Client: The target is a DUF6881 domain-containing protein: MVKLNVGSMRYYRIDWIHKWNDEYPYCYYIQIGSDNYEVRKLEKYQDGRIYYATNKEEKETFLSSEPFRPKDYNSEDENEIIKCVEVSKEEFNEEWANKSNF

The starting nanobody, numbered sequentially along its chain, is: EVQLVESGGRLVRTGGSLRLSCAASGFPSGNFAAGWFRQAPGKEREVVAAISRNGGIAWHADFVKGRFTISRDNAKNTVYLQMNSLKPEDTAVYYCAASDAKLPYLREKFYEYWGQGTQVTVSS

Backbone model:
């Protein structure tokens, strides 16, 4: 069956609650393309640092080479909680515009 | 006791292929994320590839993209690095590294556990 291509962009916020220090991110924002791959990502730290990745630039963080599956970002155990929630394009774009660019 | 043991490093000719294995054992909380690093003589250790615990999130450095592939077999507690189209510049000691976290990360400080390394030498 030829499926309808519903190729709209999707946007997710991922919260990472963990016991490690602020060298590790606490939040991601990820834009998912029509092909189900990551297109843009923000990685946020408690000290205010923000790293980002695009198809053209990966500094300190990266875009996955695998198709996006929300289950890879939803987990809970004694050491960490990872929650993945779809967000609006507007929320993502606001976060993207506010990233630090030198 | 946590142990990572790399194997498969050897001498190969330019253009050749090689598969590295990293066997993991003894993790009290399990191996949640893994990475391959390499260090050539006189250079700083650099990240080559990283993968999440279930394999659903992966990354490869630009200098190996299209040539190297990280993968894992959780039934065997083993992480792999398939290396194709090898170049002399790929000559290095390759290290397997792991973290208890479920999401991979590229900085080596993130990884608490390290193997002793396996030598890969690519001849002209």
């Amino acid at each position: 069956m030829v499926k309808l291509n519903v190729g709209s962009m999707r946007y997710y916020r991922i919260d990472w609650i963990h016991k490690w220090n602020d060298e590790y991110p606490y939040c991601y924002y990820i834009q998912i393309g029509s092909d189900n791959y990551e297109v843009r990502k923000l990685e946020k730290y408690q000290d205010g640092r923000i790293y980002y990745a695009t198809n053209k630039e990966e500094k300190e963080t990266f875009l996955s080479s695998e198709p996006f599956r929300p289950k890879d970002y939803n987990s809970e155990d004694e050491n960490e909680i990872i929650k993945c929630v779809e967000v609006s394009k507007e929320e993502f774009n606001e976060e993207w515009a506010n990233k630090s660019n030198f | 006791e946590v142990q990572l043991v790399e194997s498969g490093g050897r001498l190969v000719r330019t253009g050749g292929s090689l598969r590295l294995s990293c066997a993991a054992s003894g993790f009290p909380s399990g191996n949640f994320a893994a990475g391959w690093f390499r260090q050539a003589p006189g250079k700083e250790r650099e990240v080559v590839a990283a993968i999440s615990r279930n394999g659903g999130i992966a990354w490869h450095a630009d200098f190996v993209k299209g040539r190297f592939t990280i993968s894992r077999d959780n039934a065997k507690n083993t992480v792999y690095l398939q290396m194709n189209s090898l170049k002399p510049e790929d000559t290095a000691v390759y290290y397997c590294a792991a973290s208890d976290a479920k999401l991979p990360y590229l900085r080596e400080k993130f990884y608490e556990y390290w193997g002793q390394g396996t030598q890969v030498t690519v001849s002209s």

Consultant: Every structure and outcome here is a computed prediction, not a measurement.

Client: Would you expect I57S with K102S to destabilise the binder–target complex?

Consultant: Yes, it is predicted to be greatly destabilised. In the starting binder, I57 rests against target F62, D72 and Y73, while K102 forms a salt bridge with target D77. Serine probably lacks the bulk and charge for these jobs, but the variant cannot be placed reliably. The starting design remains the parent.

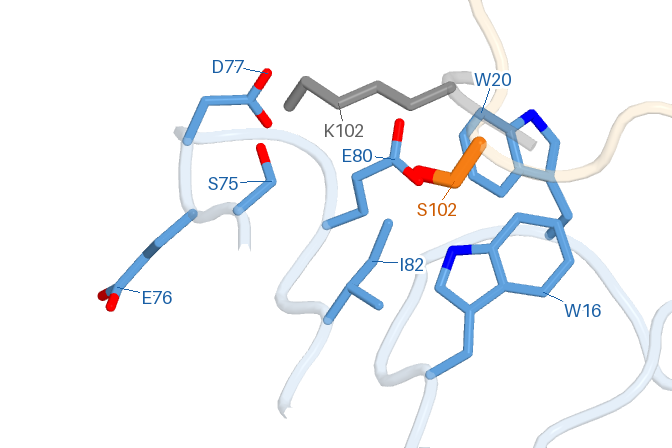
K102S laid onto the parent's pose near target S75, D77 and E80, with the old side chain gray, the new one orange and target residues blue. Dashes in these pictures mark polar contacts in a single prediction; the text counts only contacts that most of the models share.

Client: Would you expect F32K with Y105S to loosen the binder's hold?

Consultant: No, the predicted hold is far tighter. Binder K32 only grazes target N79, and S105 gives up tyrosine's contacts with target P25 and E43, just brushing F62. However, binder D100, A101 and F110 gain packing against target W20, Y24 and W16, respectively. Removing a bulky ring may let CDR3 settle closer, although neither change is isolated. This becomes the parent.

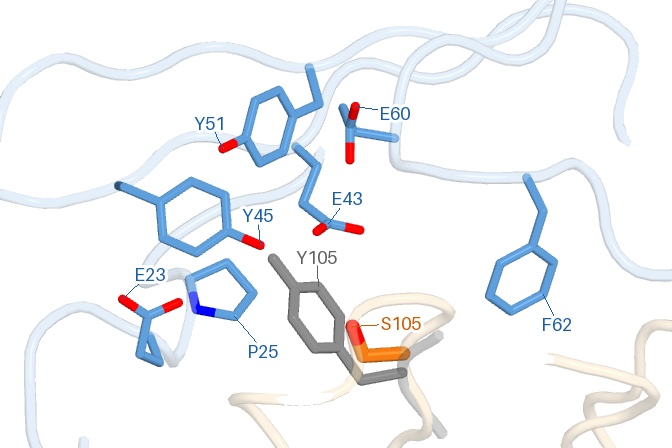
Y105S near target P25, E43 and F62.

Client: True or false: with A101W and F110H, the binder no longer binds as well as the parent.

Consultant: True, it is predicted to bind less well. Binder W101 adds contact with target H18 and a hydrogen bond to target Y24, but H110 loses phenylalanine's packing against target W16. Tryptophan may crowd the loop, or histidine may be too polar for this aromatic patch. Neither is kept.

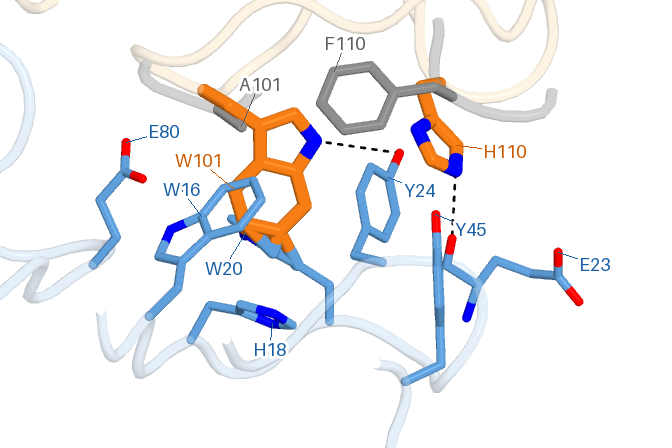
A101W and F110H near target W16, H18, W20 and Y24.

Client: Would A101V with L106F leave the binder binding any differently?

Consultant: Yes, more weakly in the prediction. Binder V101 trades target W20 for E80, F106 adds target E60, and binder F110 loses target W16. The larger side chains may nudge CDR3 off the aromatic surface. The parent stays.

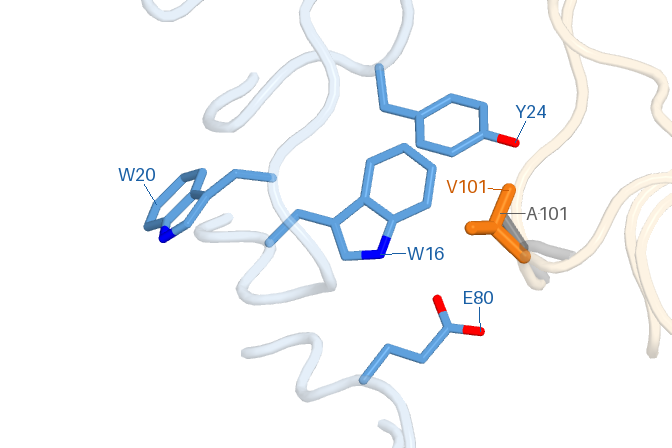
A101V near target W16, W20, Y24 and E80.

Client: How do L103F and E112L alter the interaction?

Consultant: The predicted interaction is greatly diminished. Binder F103 meets the same target residues as leucine, W16, Y28, Y73 and I82, but a rigid ring may fit this hydrophobic pocket poorly. Binder position 112 also loses a glancing contact with target Y24. Both changes are dropped.

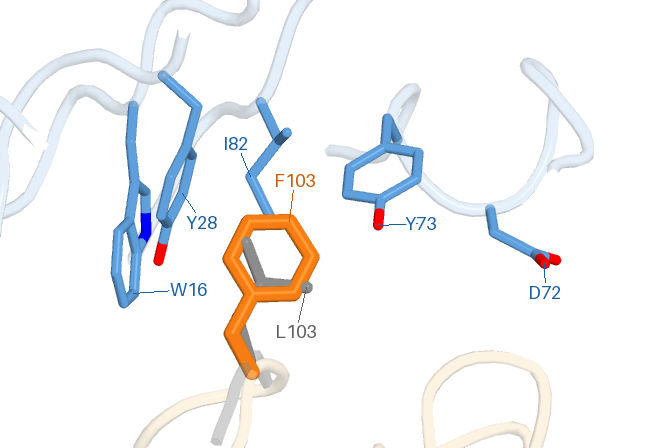
L103F among target W16, Y28, Y73 and I82.

Client: Does D100S with L103F reduce binding?

Consultant: Yes, predicted binding falls sharply. Binder S100 still touches target W20. As in the previous variant, binder I57 loses target D72, suggesting that the shared phenylalanine disturbs packing beside the pocket. The parent stays.

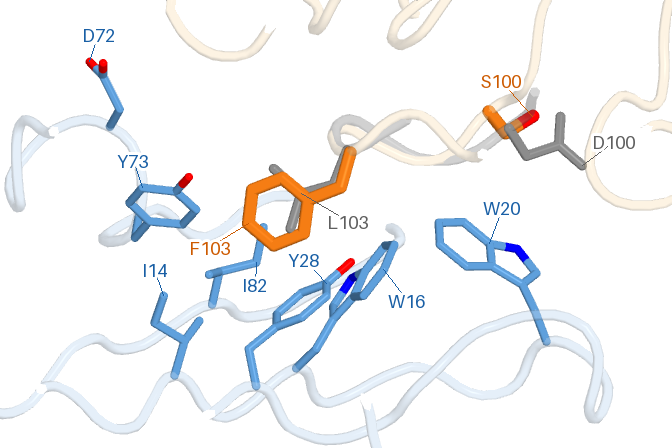
L103F and D100S near target W16, W20, Y28 and Y73.

Client: Would you expect I57S with L103F to destabilise the complex?

Consultant: Yes, severe destabilisation is predicted. There is no dependable pose from which to read new contacts. The parent's I57 and L103 both touch target Y73, so the changes may undermine adjoining parts of one hydrophobic patch. Neither is kept.

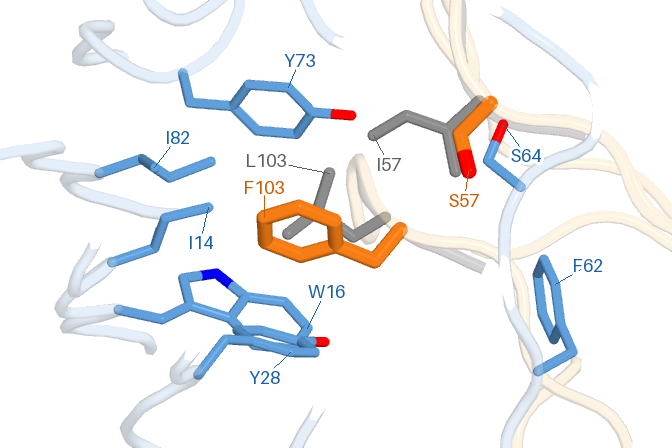
L103F and I57S near target W16, F62 and Y73.

Client: Would you expect G56H with S99F to loosen the hold?

Consultant: Yes, the modelled hold loosens greatly. Binder H56 hydrogen-bonds to target R69 and D72, where glycine only skimmed the surface, but F99 loses serine's hydrogen bond to target Y24. Binder I57, D100 and A101 also lose packing, so the added bulk may displace its neighbours. The parent stays.

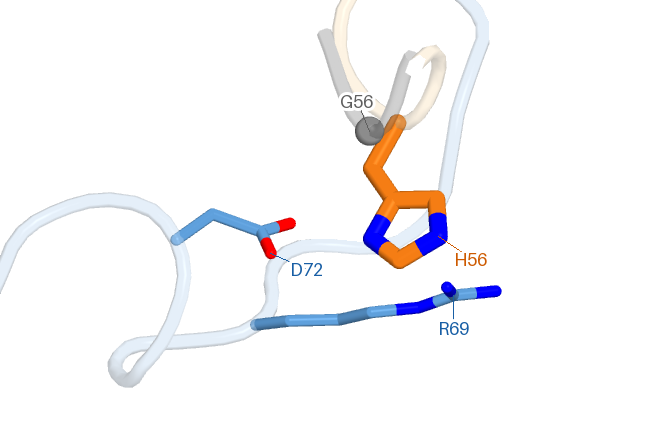
G56H beside target R69 and D72.

Client: True or false: with S99F and P104W, the binder no longer binds as well as the parent.

Consultant: True, predicted binding is far weaker. Binder position 99 again loses the hydroxyl that bonds to target Y24, and a large ring replaces a loop-stiffening proline beside target F62. Either could distort CDR3, but the pose is too uncertain to tell. Neither is kept.

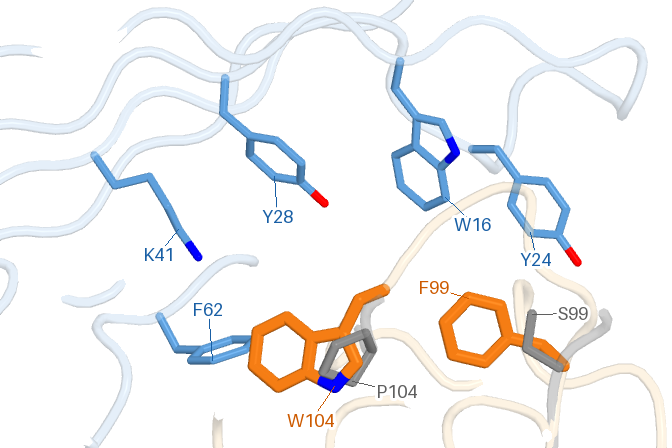
P104W and S99F laid onto the parent's pose near target Y24, Y28 and F62.

Client: Would S105Y with L106V make any difference to binding?

Consultant: Yes, predicted binding is weaker. Binder Y105 regains target P25, and V106 trades target T61 for E60. Meanwhile binder A101 loses target Y24 and binder F110 loses target W16, consistent with tyrosine holding the loop away, though valine may contribute. The parent stays.

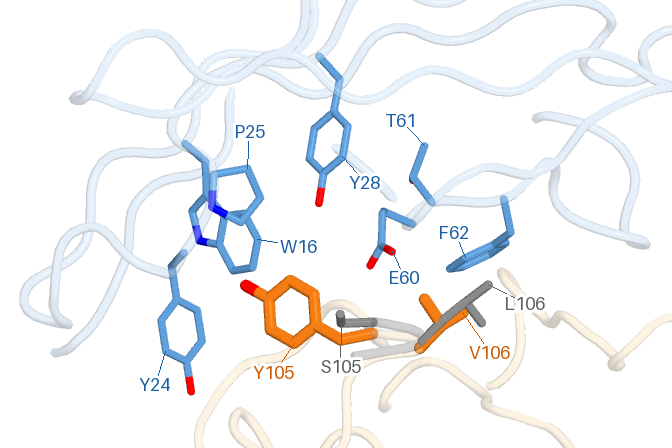
S105Y and L106V near target P25, E60, T61 and F62.

Client: How do L103M and P104W alter the interaction?

Consultant: The computed interaction is much diminished. Flexible methionine replaces the branched leucine in the target's pocket, and the neighbouring proline is lost again. Without a trustworthy pose, contacts cannot explain the result. Both changes are dropped.

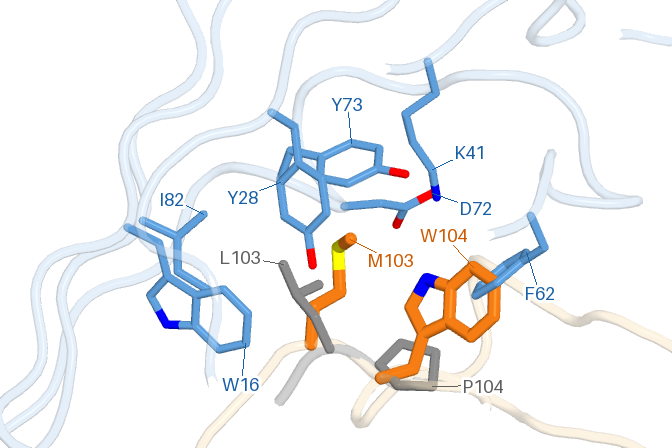
L103M and P104W laid onto the parent's pose near target W16, Y28, F62 and Y73.

Client: Does K32F with D100H reduce binding?

Consultant: No, predicted binding increases. The restored binder F32 makes no lasting contact, while H100 lies against target Y24 as well as W20. A ring plausibly suits these aromatics better than a charged aspartate, although the changes are not separated. This becomes the parent.

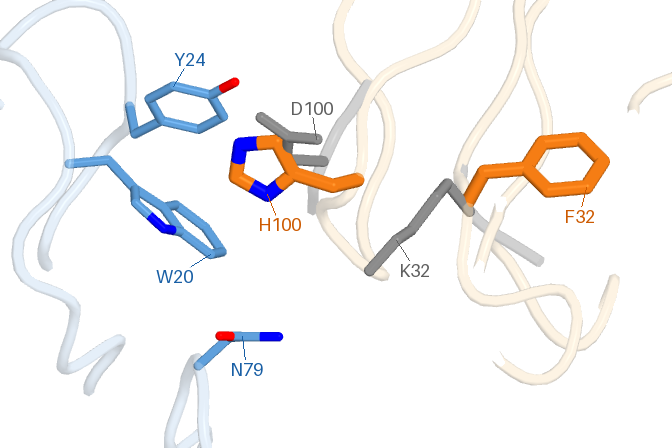
D100H and K32F with target W20, Y24 and N79.

Client: Would you expect R53W with A58I to destabilise the complex?

Consultant: No, it is predicted to be stabilised. Binder R53 had no steady partner, whereas tryptophan lies against target D72 and S75. Binder I58 keeps the backbone hydrogen bonds to target S64 and S65 and adds packing against E66. Covering more surface probably helps, and both changes enter the parent.

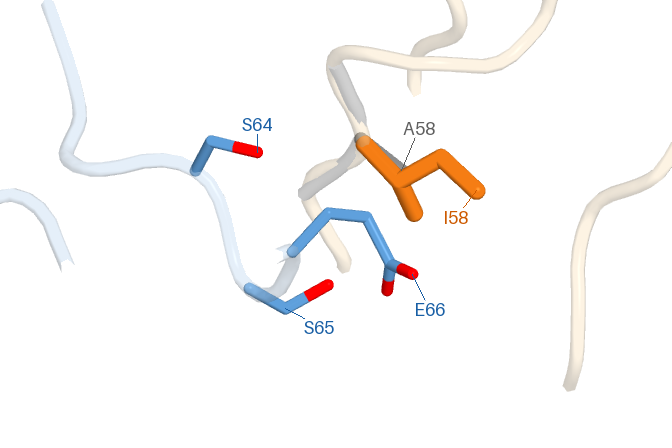
A58I beside target S64, S65 and E66.

Client: Would you expect K102R with R107K to loosen the hold?

Consultant: No, the predicted hold is about the same. Binder R102 keeps the salt bridge to target D77 and adds one to E80, while binder position 107 switches its bridge from target E23 to E43. Either positive side chain seems to suit these acidic patches. The parent stays.

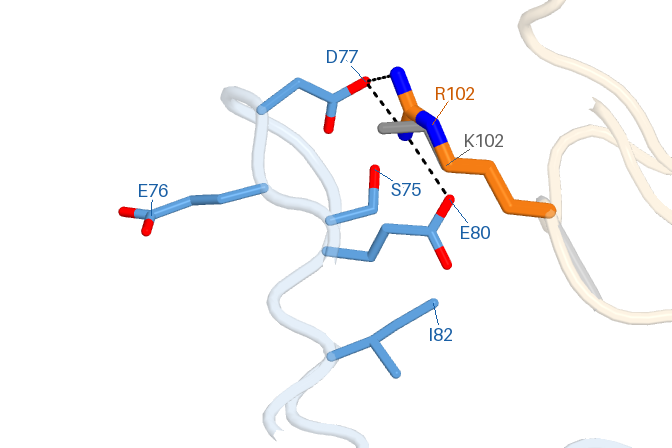
K102R near target S75, D77 and E80.

Client: True or false: with S99T and F110Y, the binder no longer binds as well as the parent.

Consultant: False; it is predicted to bind about as well. Binder T99 hydrogen-bonds to target Y24, which serine only brushes in this parent. Binder Y110 trades target W16 for E23 but keeps its hold on Y24. These conservative changes appear tolerated but are not carried forward.

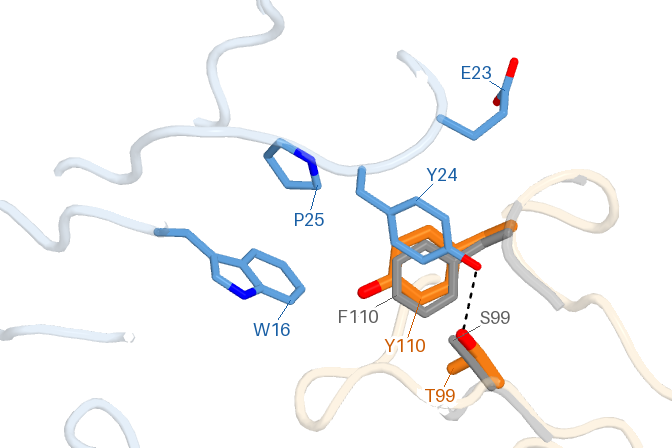
F110Y and S99T near target W16, E23 and Y24.

Client: Would I58A with F110L leave the binder binding any differently?

Consultant: No, essentially no differently in the prediction. Binder A58 loses target E66, and L110 trades target W16 for E23. Both keep their backbone hydrogen bonds, which may matter more here than side-chain size. The parent stays.

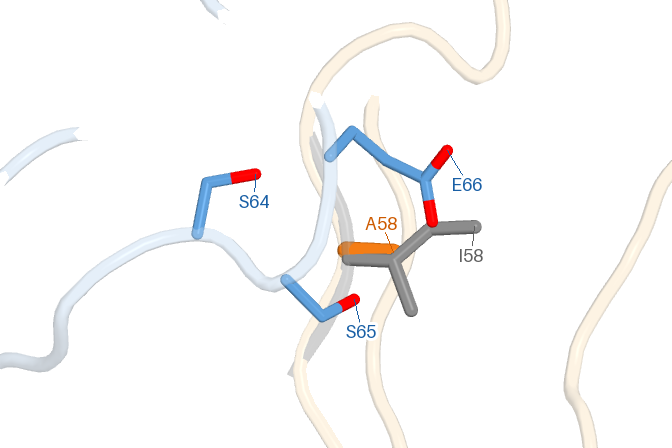
I58A beside target S64, S65 and E66.

Client: How do L103I and K109L alter the interaction?

Consultant: They leave the predicted interaction essentially unaltered. Binder I103 keeps leucine's pocket contacts, probably fitting because it is also branched and the same size. Binder L109 touches target E23 as lysine did. Neither is carried forward.

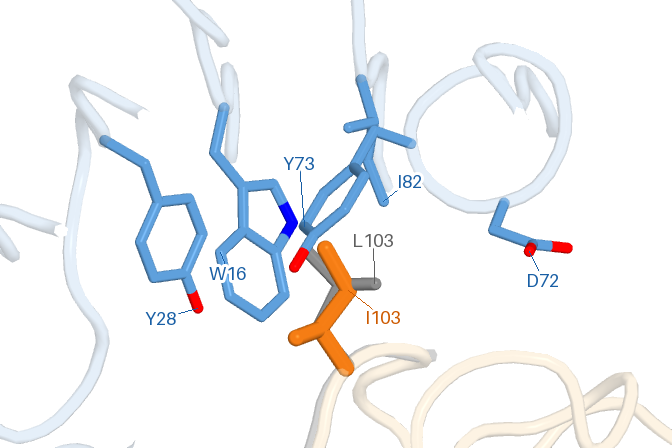
L103I among target W16, Y28, Y73 and I82.

Client: Does N54R with L103K reduce binding?

Consultant: Yes, predicted binding drops greatly. Binder R54 loses asparagine's hydrogen bond to target D72. Binder K103 loses target I82 and brings a charge into the hydrophobic pocket, which is probably costly. The parent stays.

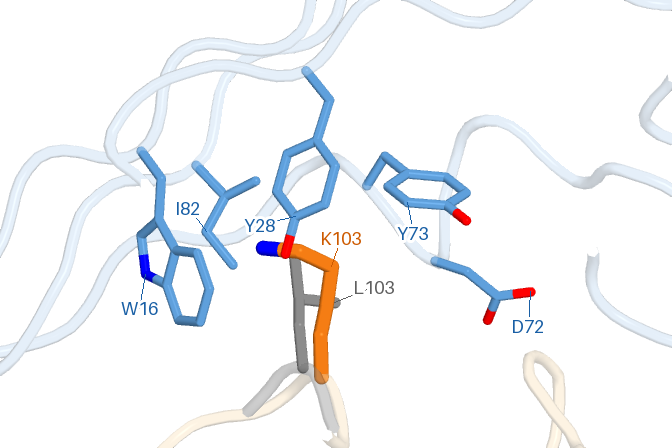
L103K among target W16, Y28, Y73 and I82.

Client: Which design ranks best overall?

Consultant: The one carrying R53W, A58I, D100H and Y105S, predicted to bind far better than the start: EVQLVESGGRLVRTGGSLRLSCAASGFPSGNFAAGWFRQAPGKEREVVAAISWNGGIIWHADFVKGRFTISRDNAKNTVYLQMNSLKPEDTAVYYCAASHAKLPSLREKFYEYWGQGTQVTVSS

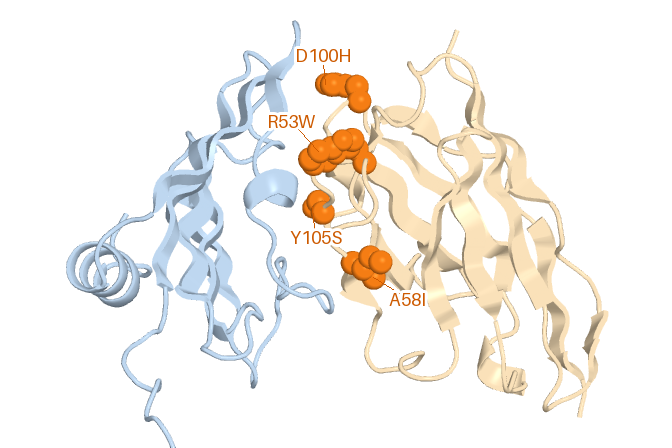
The whole final complex, with the target pale blue, the binder pale orange and side chains that differ from the start as orange spheres.

Client: What does this target want from a binder?

Consultant: In CDR3, the predictions favor leucine or isoleucine at 103, in the pocket formed by target W16, Y28, Y73 and I82. They favor histidine at 100, alanine at 101 and phenylalanine, tyrosine or leucine at 110 against the aromatic patch around target Y24. Positive side chains at 102 and 107 meet the target's acidic residues, while proline at 104 and leucine at 106 cover target F62.

In CDR2, they favor tryptophan at 53, asparagine at 54 and isoleucine at 57 around target D72. The backbone at 58 pairs with target S64 and S65, and binder W59 rests against target F62.

Because the changes come in pairs, these preferences are inferences. The predictions argue against phenylalanine or lysine at 103, serine at 57, and bulky side chains at 56, 99, 101, 104 and 105, even where that bulk adds contacts of its own.